Q: The target is a Clp R domain-containing protein from Nocardia uniformis: MTTVPPAANDATSEPRRDVCSPELLRLLDDALAVADSGGAEQVGIEHIVLAMLLHTRNIPIPALLDIGLDPTIAFARLAEFARREMETRCLTT

The starting minibinder is: SEELLKILEEEEKRLERAIRDLEGSGREDLLDALRIALDIVKKVKKFVRKSKDKEARRRVVSLIVFMANLILSIAKEEKKAQQ

The predicted pose of the binder on its target:
């Protein structure tokens, strides 16, 4: 049995769940599942956007499909492009 | 609602302008993203006209506006870089 103090040196490896709303925690769990199913090492903006599309009841996916919009495909493409651009800009600026 | 449609029409104009400004720039990936965002805006306009669910309309519009503005900010930085 090993007791280790919390990461008190201000370097945190995970967000503090006690300051997050239950809806935010559920969204983060959904984003982790999306990232894991895609083989990603980290959760990025693209996974959060997809989690919002797939797992919130306030996005009416069937009604959007009915008018010819597949939001999981369309928004995922935008989110992946944005993620790539943010990585590139971080490395070059 | 007419408010949501006006918001979407402004985004549509911004996206069309960004596409025109960057045609021939060689950034085909960015142009692709702008065109996808534009297509989504046009389809969300149809959804807003048909749906009676005010909360769903607002949420869908908020999502596309967020994503379109993100792509537009990338387009703005690209236009600056090409000057």
């Amino acid at each position: 049995m090993t007791t280790v103090p919390p990461a008190a040196n201000d370097a945190t490896s995970e967000p503090r769940r006690d300051v997050c709303s239950p809806e935010l925690l559920r969204l983060l769990d959904d984003a982790l599942a999306v990232a894991d199913s895609g083989g990603a090492e980290q959760v990025g903006i693209e996974h959060i956007v997809l989690a919002m599309l797939l797992h919130t009841r306030n996005i009416p996916i069937p009604a959007l499909l009915d008018i010819g919009l597949d939001p999981t495909i369309a928004f995922a493409r935008l989110a992946e492009f944005a993620r790539r651009e943010m990585e590139t800009r971080c490395l070059t600026t | 609602s007419e408010e949501l449609l006006k918001i979407l029409e402004e985004e549509e104009k911004r996206l069309e302008r960004a596409i025109r400004d960057l045609e021939g720039s060689g950034r085909e990936d960015l142009l692709d993203a702008l065109r996808i965002a534009l297509d989504i805006v046009k389809k969300v306009k149809k959804f807003v006209r048909k749906s009676k669910d005010k909360e769903a309309r607002r949420r869908v519009v908020s999502l596309i506006v967020f994503m379109a503005n993100l792509i537009l900010s990338i387009a703005k930085e690209e236009k600056k870089a090409q000057q």

A: All structures and outcomes here are computed rather than measured, with each effect drawn from a comparison of predicted interfaces.

Q: What happens with the binder mutations Phe47 to Leu and Ile64 to Val? Phe47 rests against the target's Pro60, Ala63 and Leu64, and Ile64 against its Phe75.

A: The pair is predicted to be harmless, and the parent sequence stays. Leu47 meets the target's Ile67 instead, while Val64 still reaches Phe75. Both remain hydrophobic, which may explain the tolerance.

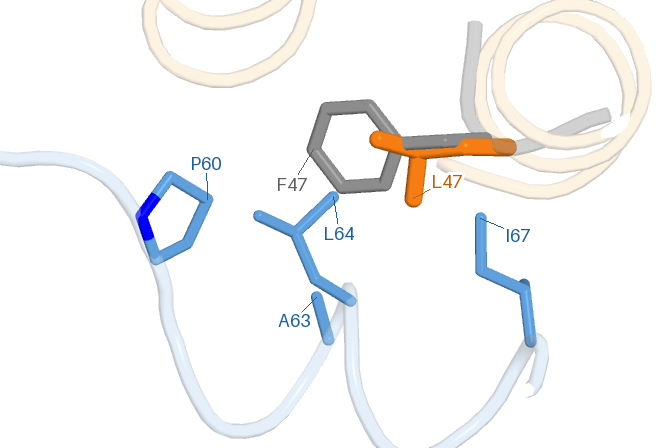
Phe47 to Leu near the target's Pro60, Ala63, Leu64 and Ile67, with the old side chain gray, the new one orange and target residues blue. Throughout, dashed lines are the polar contacts of just the one model drawn; a bond that most other predictions lack is treated as absent in the text.

Q: How about Lys43 to Glu with Leu70 to Val? Lys43 hydrogen-bonds to the backbone of the target's Gly68 and touches its Leu69, while Leu70 contacts its Ala82 and Met86.

A: Predicted binding is far weaker, with no reliable placement of the binder. Glutamate cannot donate a hydrogen bond to a backbone carbonyl as lysine can, a plausible cause, though Val70 may contribute.

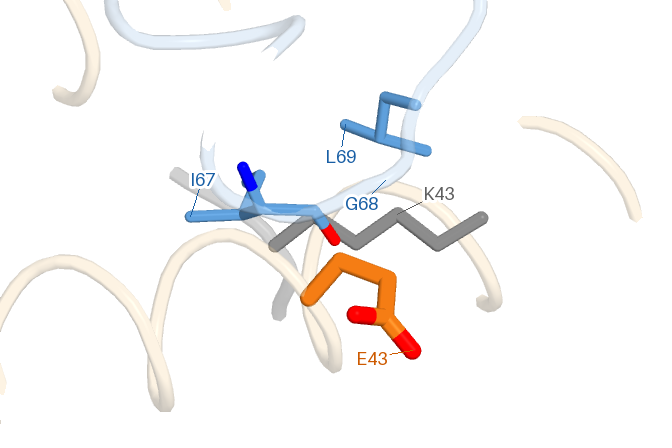
Lys43 to Glu beside the target's Ile67, Gly68 and Leu69.

Q: Arg59, in the binder's third helix, only grazes the target's Asn58 and Ile59. What does Arg59 to Tyr do?

A: Computed binding holds about level, so the mutation is not kept. The tyrosine lies against the target's Ile59, but this loop contact apparently adds little.

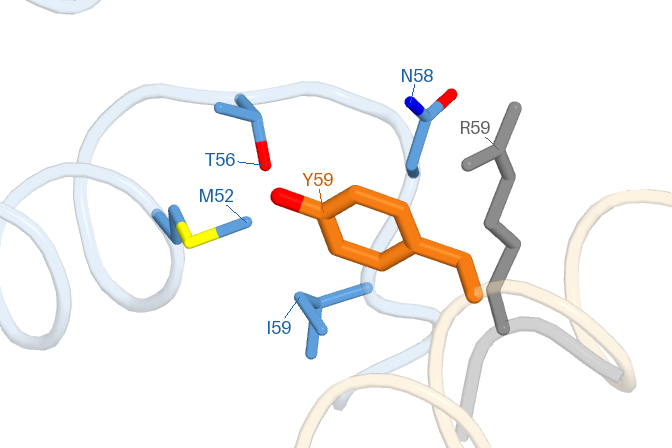
Arg59 to Tyr near the target's Met52, Thr56, Asn58 and Ile59.

Q: And Asp29 to Glu with Ile71 to Thr? Both original residues touch the target's Phe81, and Asp29 sits near its similarly charged Glu85.

A: Predicted affinity is essentially unchanged, and the parent sequence stands. Glu29 keeps the Phe81 contact and forms a salt bridge with the target's Arg84, while Thr71 only brushes its Leu78 and Phe81. A gain and a loss may cancel.

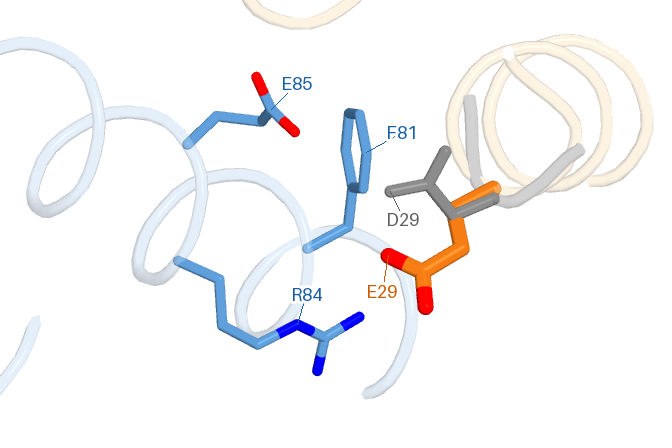
Asp29 to Glu with the target's Phe81, Arg84 and Glu85.

Q: What of Lys43 to His with Leu63 to Val? Lys43 bonds to the target's Gly68 backbone, and Leu63 sits against its Leu53 and Phe75.

A: This design comes out far behind in the prediction, without a dependable bound position. Both replacements are shorter, so the hydrogen bond, the hydrophobic contacts or both may fall out of reach.

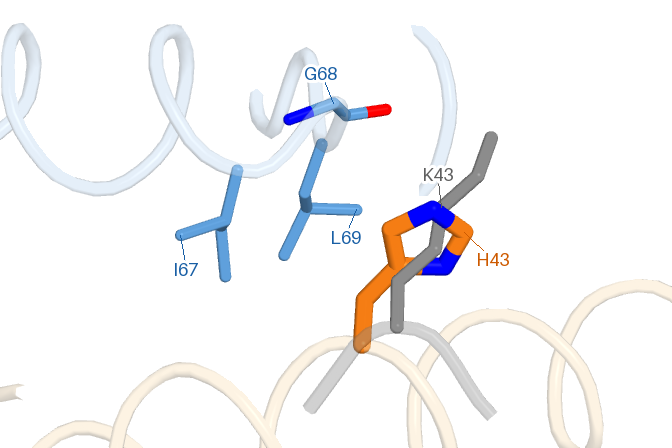
Lys43 to His beside the target's Ile67, Gly68 and Leu69.

Q: Take Leu30 to Phe with Phe47 to Ile. Leu30 touches the target's Phe81, and Phe47 covers its Pro60, Ala63 and Leu64.

A: Computed binding goes down sharply, and the binder's position becomes uncertain. Leucine was tolerated at position 47, so the trouble may be isoleucine's branched shape or the added bulk at position 30.

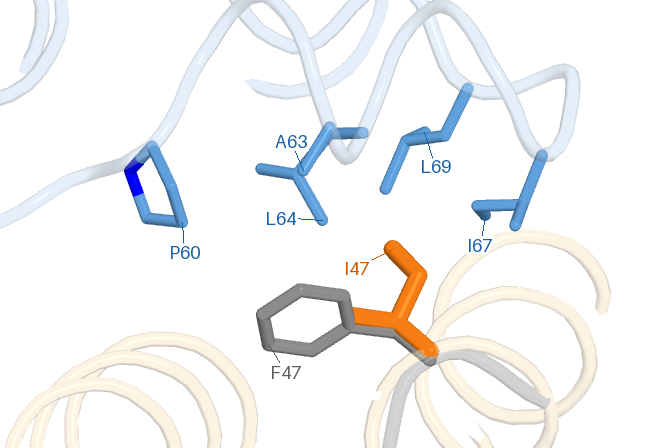
Phe47 to Ile, overlaid on the earlier design's pose, near the target's Pro60, Ala63, Leu64 and Ile67.

Q: What about Ile64 to Val alone, where the binder meets the target's Phe75?

A: It is predicted to be harmless, and the parent sequence remains. Val64 still touches Phe75, suggesting that isoleucine's extra carbon is dispensable.

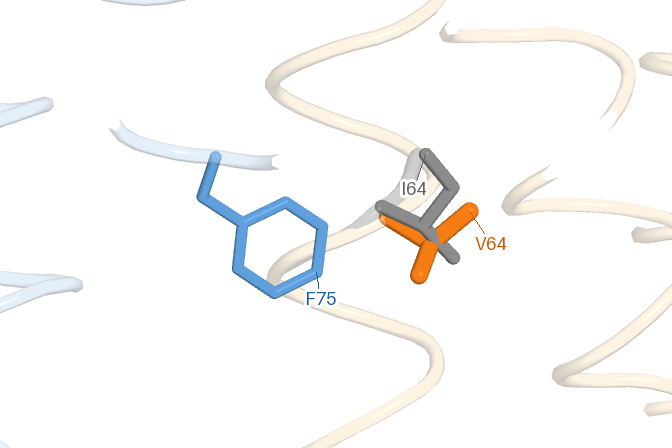
Ile64 to Val by the target's Phe75, with the old binder overlaid on the new pose.

Q: And Ile64 to Thr, at that same contact with the target's Phe75?

A: Predicted affinity increases, and this design becomes the parent sequence. Thr64 only skims Phe75, and the binder's Ile71 gains the target's Leu78 while its Ala37 loses it. Valine caused that same exchange without benefit, so the contacts do not explain the gain.

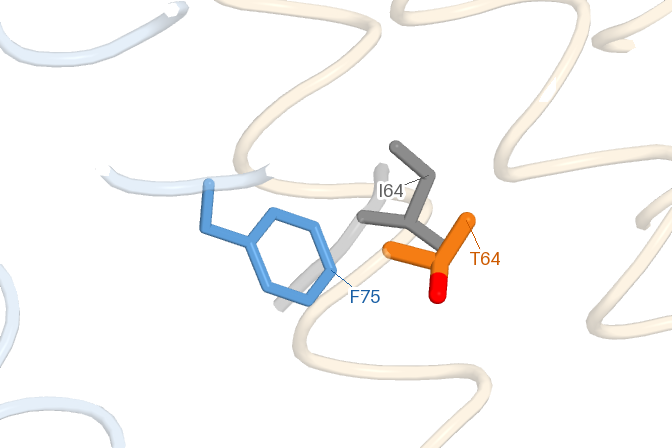
Ile64 to Thr by the target's Phe75.

Q: How do Glu55 to Lys and Leu70 to Pro fare? Both lie in the binder's third helix, where Glu55 has no lasting target contact and Leu70 touches the target's Ala82.

A: The design comes out ahead in the prediction, and both mutations are carried forward. Neither new residue holds a steady contact, though the binder's Ala37 regains the target's Leu78 as its Ile71 loses it. Proline can bend a helix and lysine reverses a charge, but which matters is unresolved.

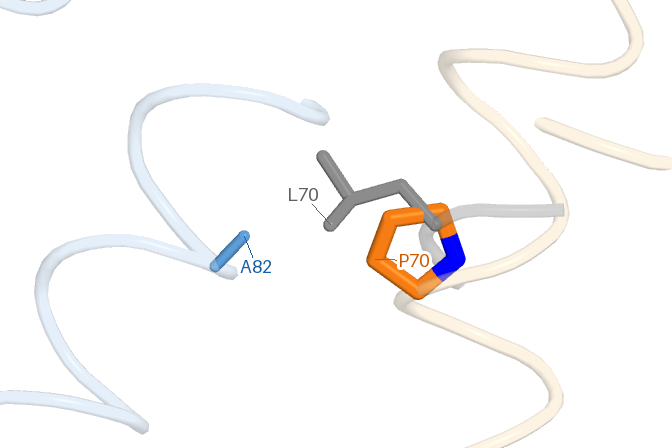
Leu70 to Pro near the target's Ala82.

Q: Consider Phe47 to Tyr with Met67 to Ile. Phe47 now contacts the target's Pro60, Leu64 and Ile67, and Met67 nestles among its Phe75, Leu78 and Ala79.

A: Predicted binding is weaker, so neither is kept. Tyr47 touches the target's Pro60, Ala63 and Leu64, and the binder's Ile67 keeps methionine's partners. The added hydroxyl or the stiffer, branched isoleucine may fit these nonpolar surfaces less well.

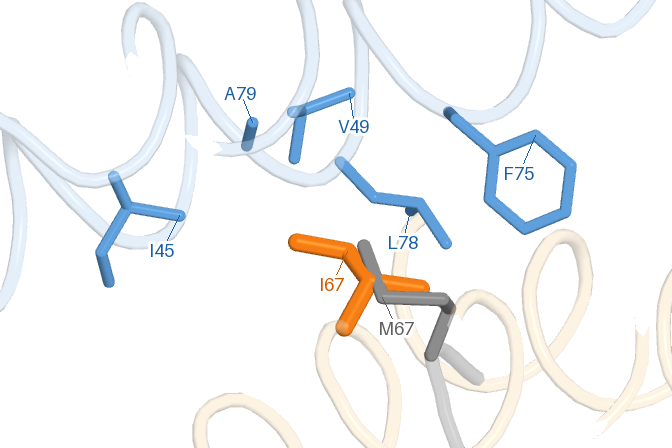
Met67 to Ile near the target's Val49, Phe75, Leu78 and Ala79.

Q: What about Arg59 to Lys with Met67 to Glu? Arg59 lightly touches the target's Arg57, Asn58 and Ile59, while Met67 contacts its Phe75, Leu78 and Ala79.

A: The pair is predicted to be very harmful, leaving no trustworthy binding position. Since position 59 tolerated tyrosine, the likelier cause is Glu67, which would bury a charge among hydrophobic side chains.

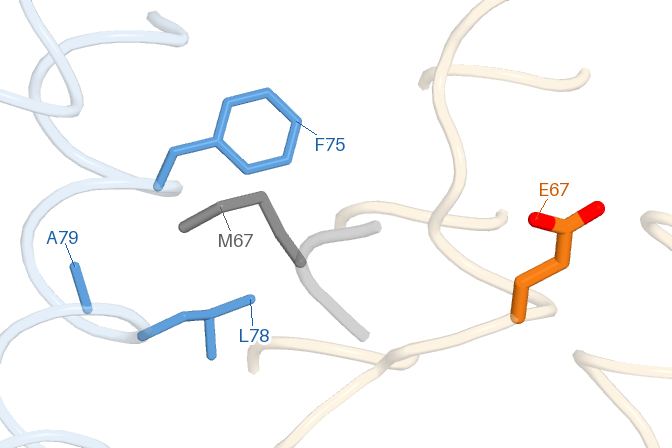
Met67 to Glu, overlaid on the earlier design's pose, with the target's Phe75, Leu78 and Ala79.

Q: And Leu30 to Phe with Lys46 to Val? Leu30 lies against the target's Phe81, and Lys46 against its Ile67.

A: Predicted affinity decreases steeply. Both new residues keep those partners, but the binder's Ile74 loses the target's Phe81, among other shifts. Both designs containing Phe30 fall far behind, which hints at crowding there, although neither isolates it.

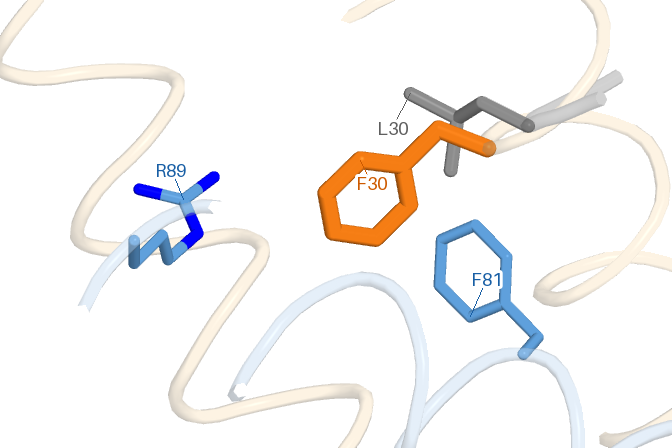
Leu30 to Phe with the target's Phe81 and Arg89.

Q: What follows from Lys43 to Gly with Leu63 to Phe? Lys43 makes the hydrogen bond to the target's Gly68, and Leu63 touches its Leu53, Ile59 and Phe75.

A: Computed binding goes down. Phe63 keeps those contacts and adds the target's Leu54, while Gly43 merely grazes its Ile67. The lost hydrogen bond, or glycine's tendency to loosen a helix, may be responsible, though the larger ring could also fit poorly.

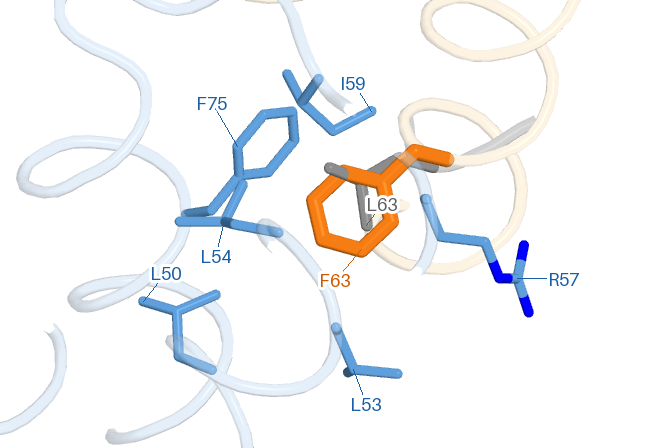
Leu63 to Phe among the target's Leu53, Leu54, Ile59 and Phe75.

Q: How about Ile40 to Ala with Ala56 to Arg? Ile40, in the binder's second helix, contacts the target's Leu69, Ala74, Phe75 and Leu78, while Ala56 hardly reaches its Pro60.

A: Predicted binding is stronger, and this becomes the parent sequence. Ala40 only brushes the target's Leu69 and Phe75, while Arg56 lies against its Pro60. The binder's Ile36, Thr64 and Ile71 gain contacts with the target's Ala74, Phe75 and Leu78, respectively. A smaller residue may let the helices settle closer, or arginine's reach may help; the two effects cannot be separated.

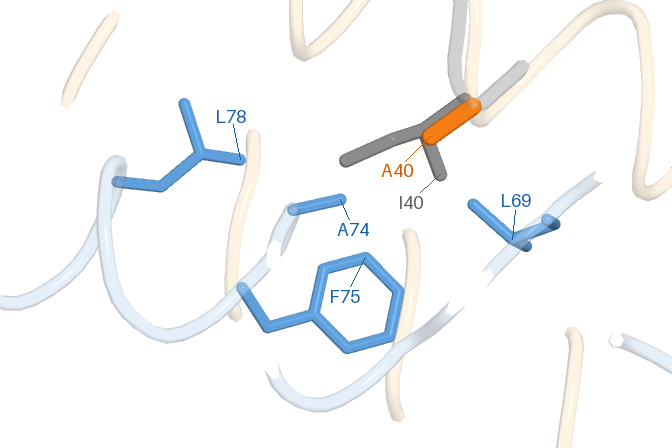
Ile40 to Ala facing the target's Leu69, Ala74, Phe75 and Leu78.

Q: Arg27, in a binder loop, forms a salt bridge with the target's Glu85 and sits near its positive Arg89. What does Arg27 to Asn do?

A: Alone, it is predicted to be very harmful. Asn27 has no stable target contact, and the binder shifts position. The salt bridge probably anchors this end, outweighing any repulsion from the target's Arg89.

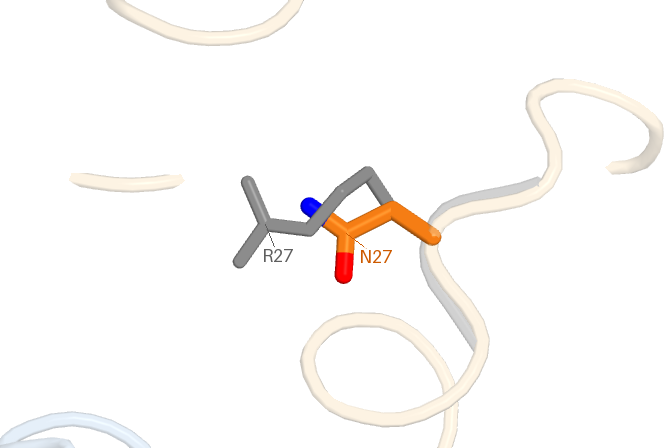
Arg27 to Asn, with the old binder overlaid on the new pose and no target residue close enough to draw.

Q: What of Leu30 to Val with Glu78 to Ile? Leu30 touches the target's Phe81, and Glu78 forms a salt bridge with its Arg89.

A: The design comes out far behind in the prediction. Val30 still meets Phe81, but Ile78 makes only faint contact with Arg89. Losing the charge pair is a likely cause, though the smaller valine may share the blame.

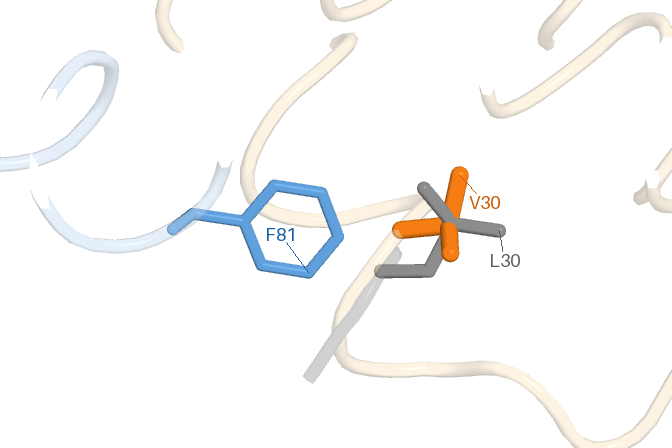
Leu30 to Val against the target's Phe81.

Q: And Glu78 to Arg alone, at that salt bridge with the target's Arg89?

A: Predicted affinity decreases greatly, and no convincing bound position emerges. Attraction presumably turns into repulsion, which fits the isoleucine result in pointing to a need for negative charge here.

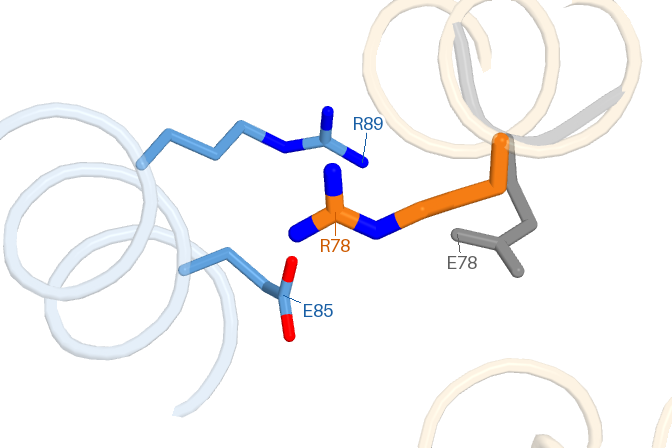
Glu78 to Arg, overlaid on the earlier design's pose, near the target's Glu85 and Arg89.

Q: Which design is best overall?

A: It carries Ile40 to Ala, Glu55 to Lys, Ala56 to Arg, Ile64 to Thr and Leu70 to Pro. Its predicted binding is far stronger than the starting binder's, and its interface is confidently modelled.

Its sequence is: SEELLKILEEEEKRLERAIRDLEGSGREDLLDALRIALDAVKKVKKFVRKSKDKKRRRRVVSLTVFMANPILSIAKEEKKAQQ

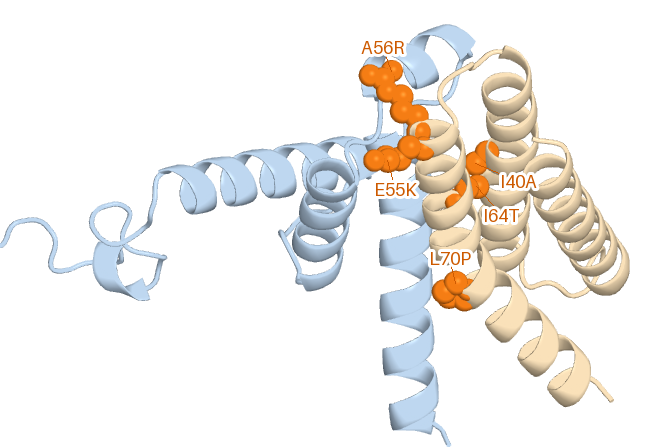
The whole final complex, with the target pale blue, the binder pale orange and side chains that differ from the start as orange spheres.

Q: What does this target want from a binder?

A: The predictions favor a hydrophobic center with polar anchors at its edges. The binder's Leu63 and Met67 cover the target's Phe75, its Ile36, Ala37 and Ile71 meet the target's Leu78, and its Leu30 and Ile74 meet the target's Phe81. The binder's Phe47 and Val60 cover the target's Pro60 and Leu64.

The clearest needs, each shown by a single mutation, are the binder's positive Arg27 opposite the target's Glu85 and its negative Glu78 opposite the target's Arg89. A long hydrogen-bond donor, Lys43, also seems favored by the target's Gly68 backbone, though it never changes alone.

More bulk is not always favored. Threonine beats isoleucine at binder position 64, and Ala40 with Arg56 is predicted to be helpful, as is Pro70 with Lys55. The predictions argue against removing either salt bridge and, less certainly because the mutations come in pairs, against a charge at binder position 67 or replacing Leu30, Lys43 or Leu63.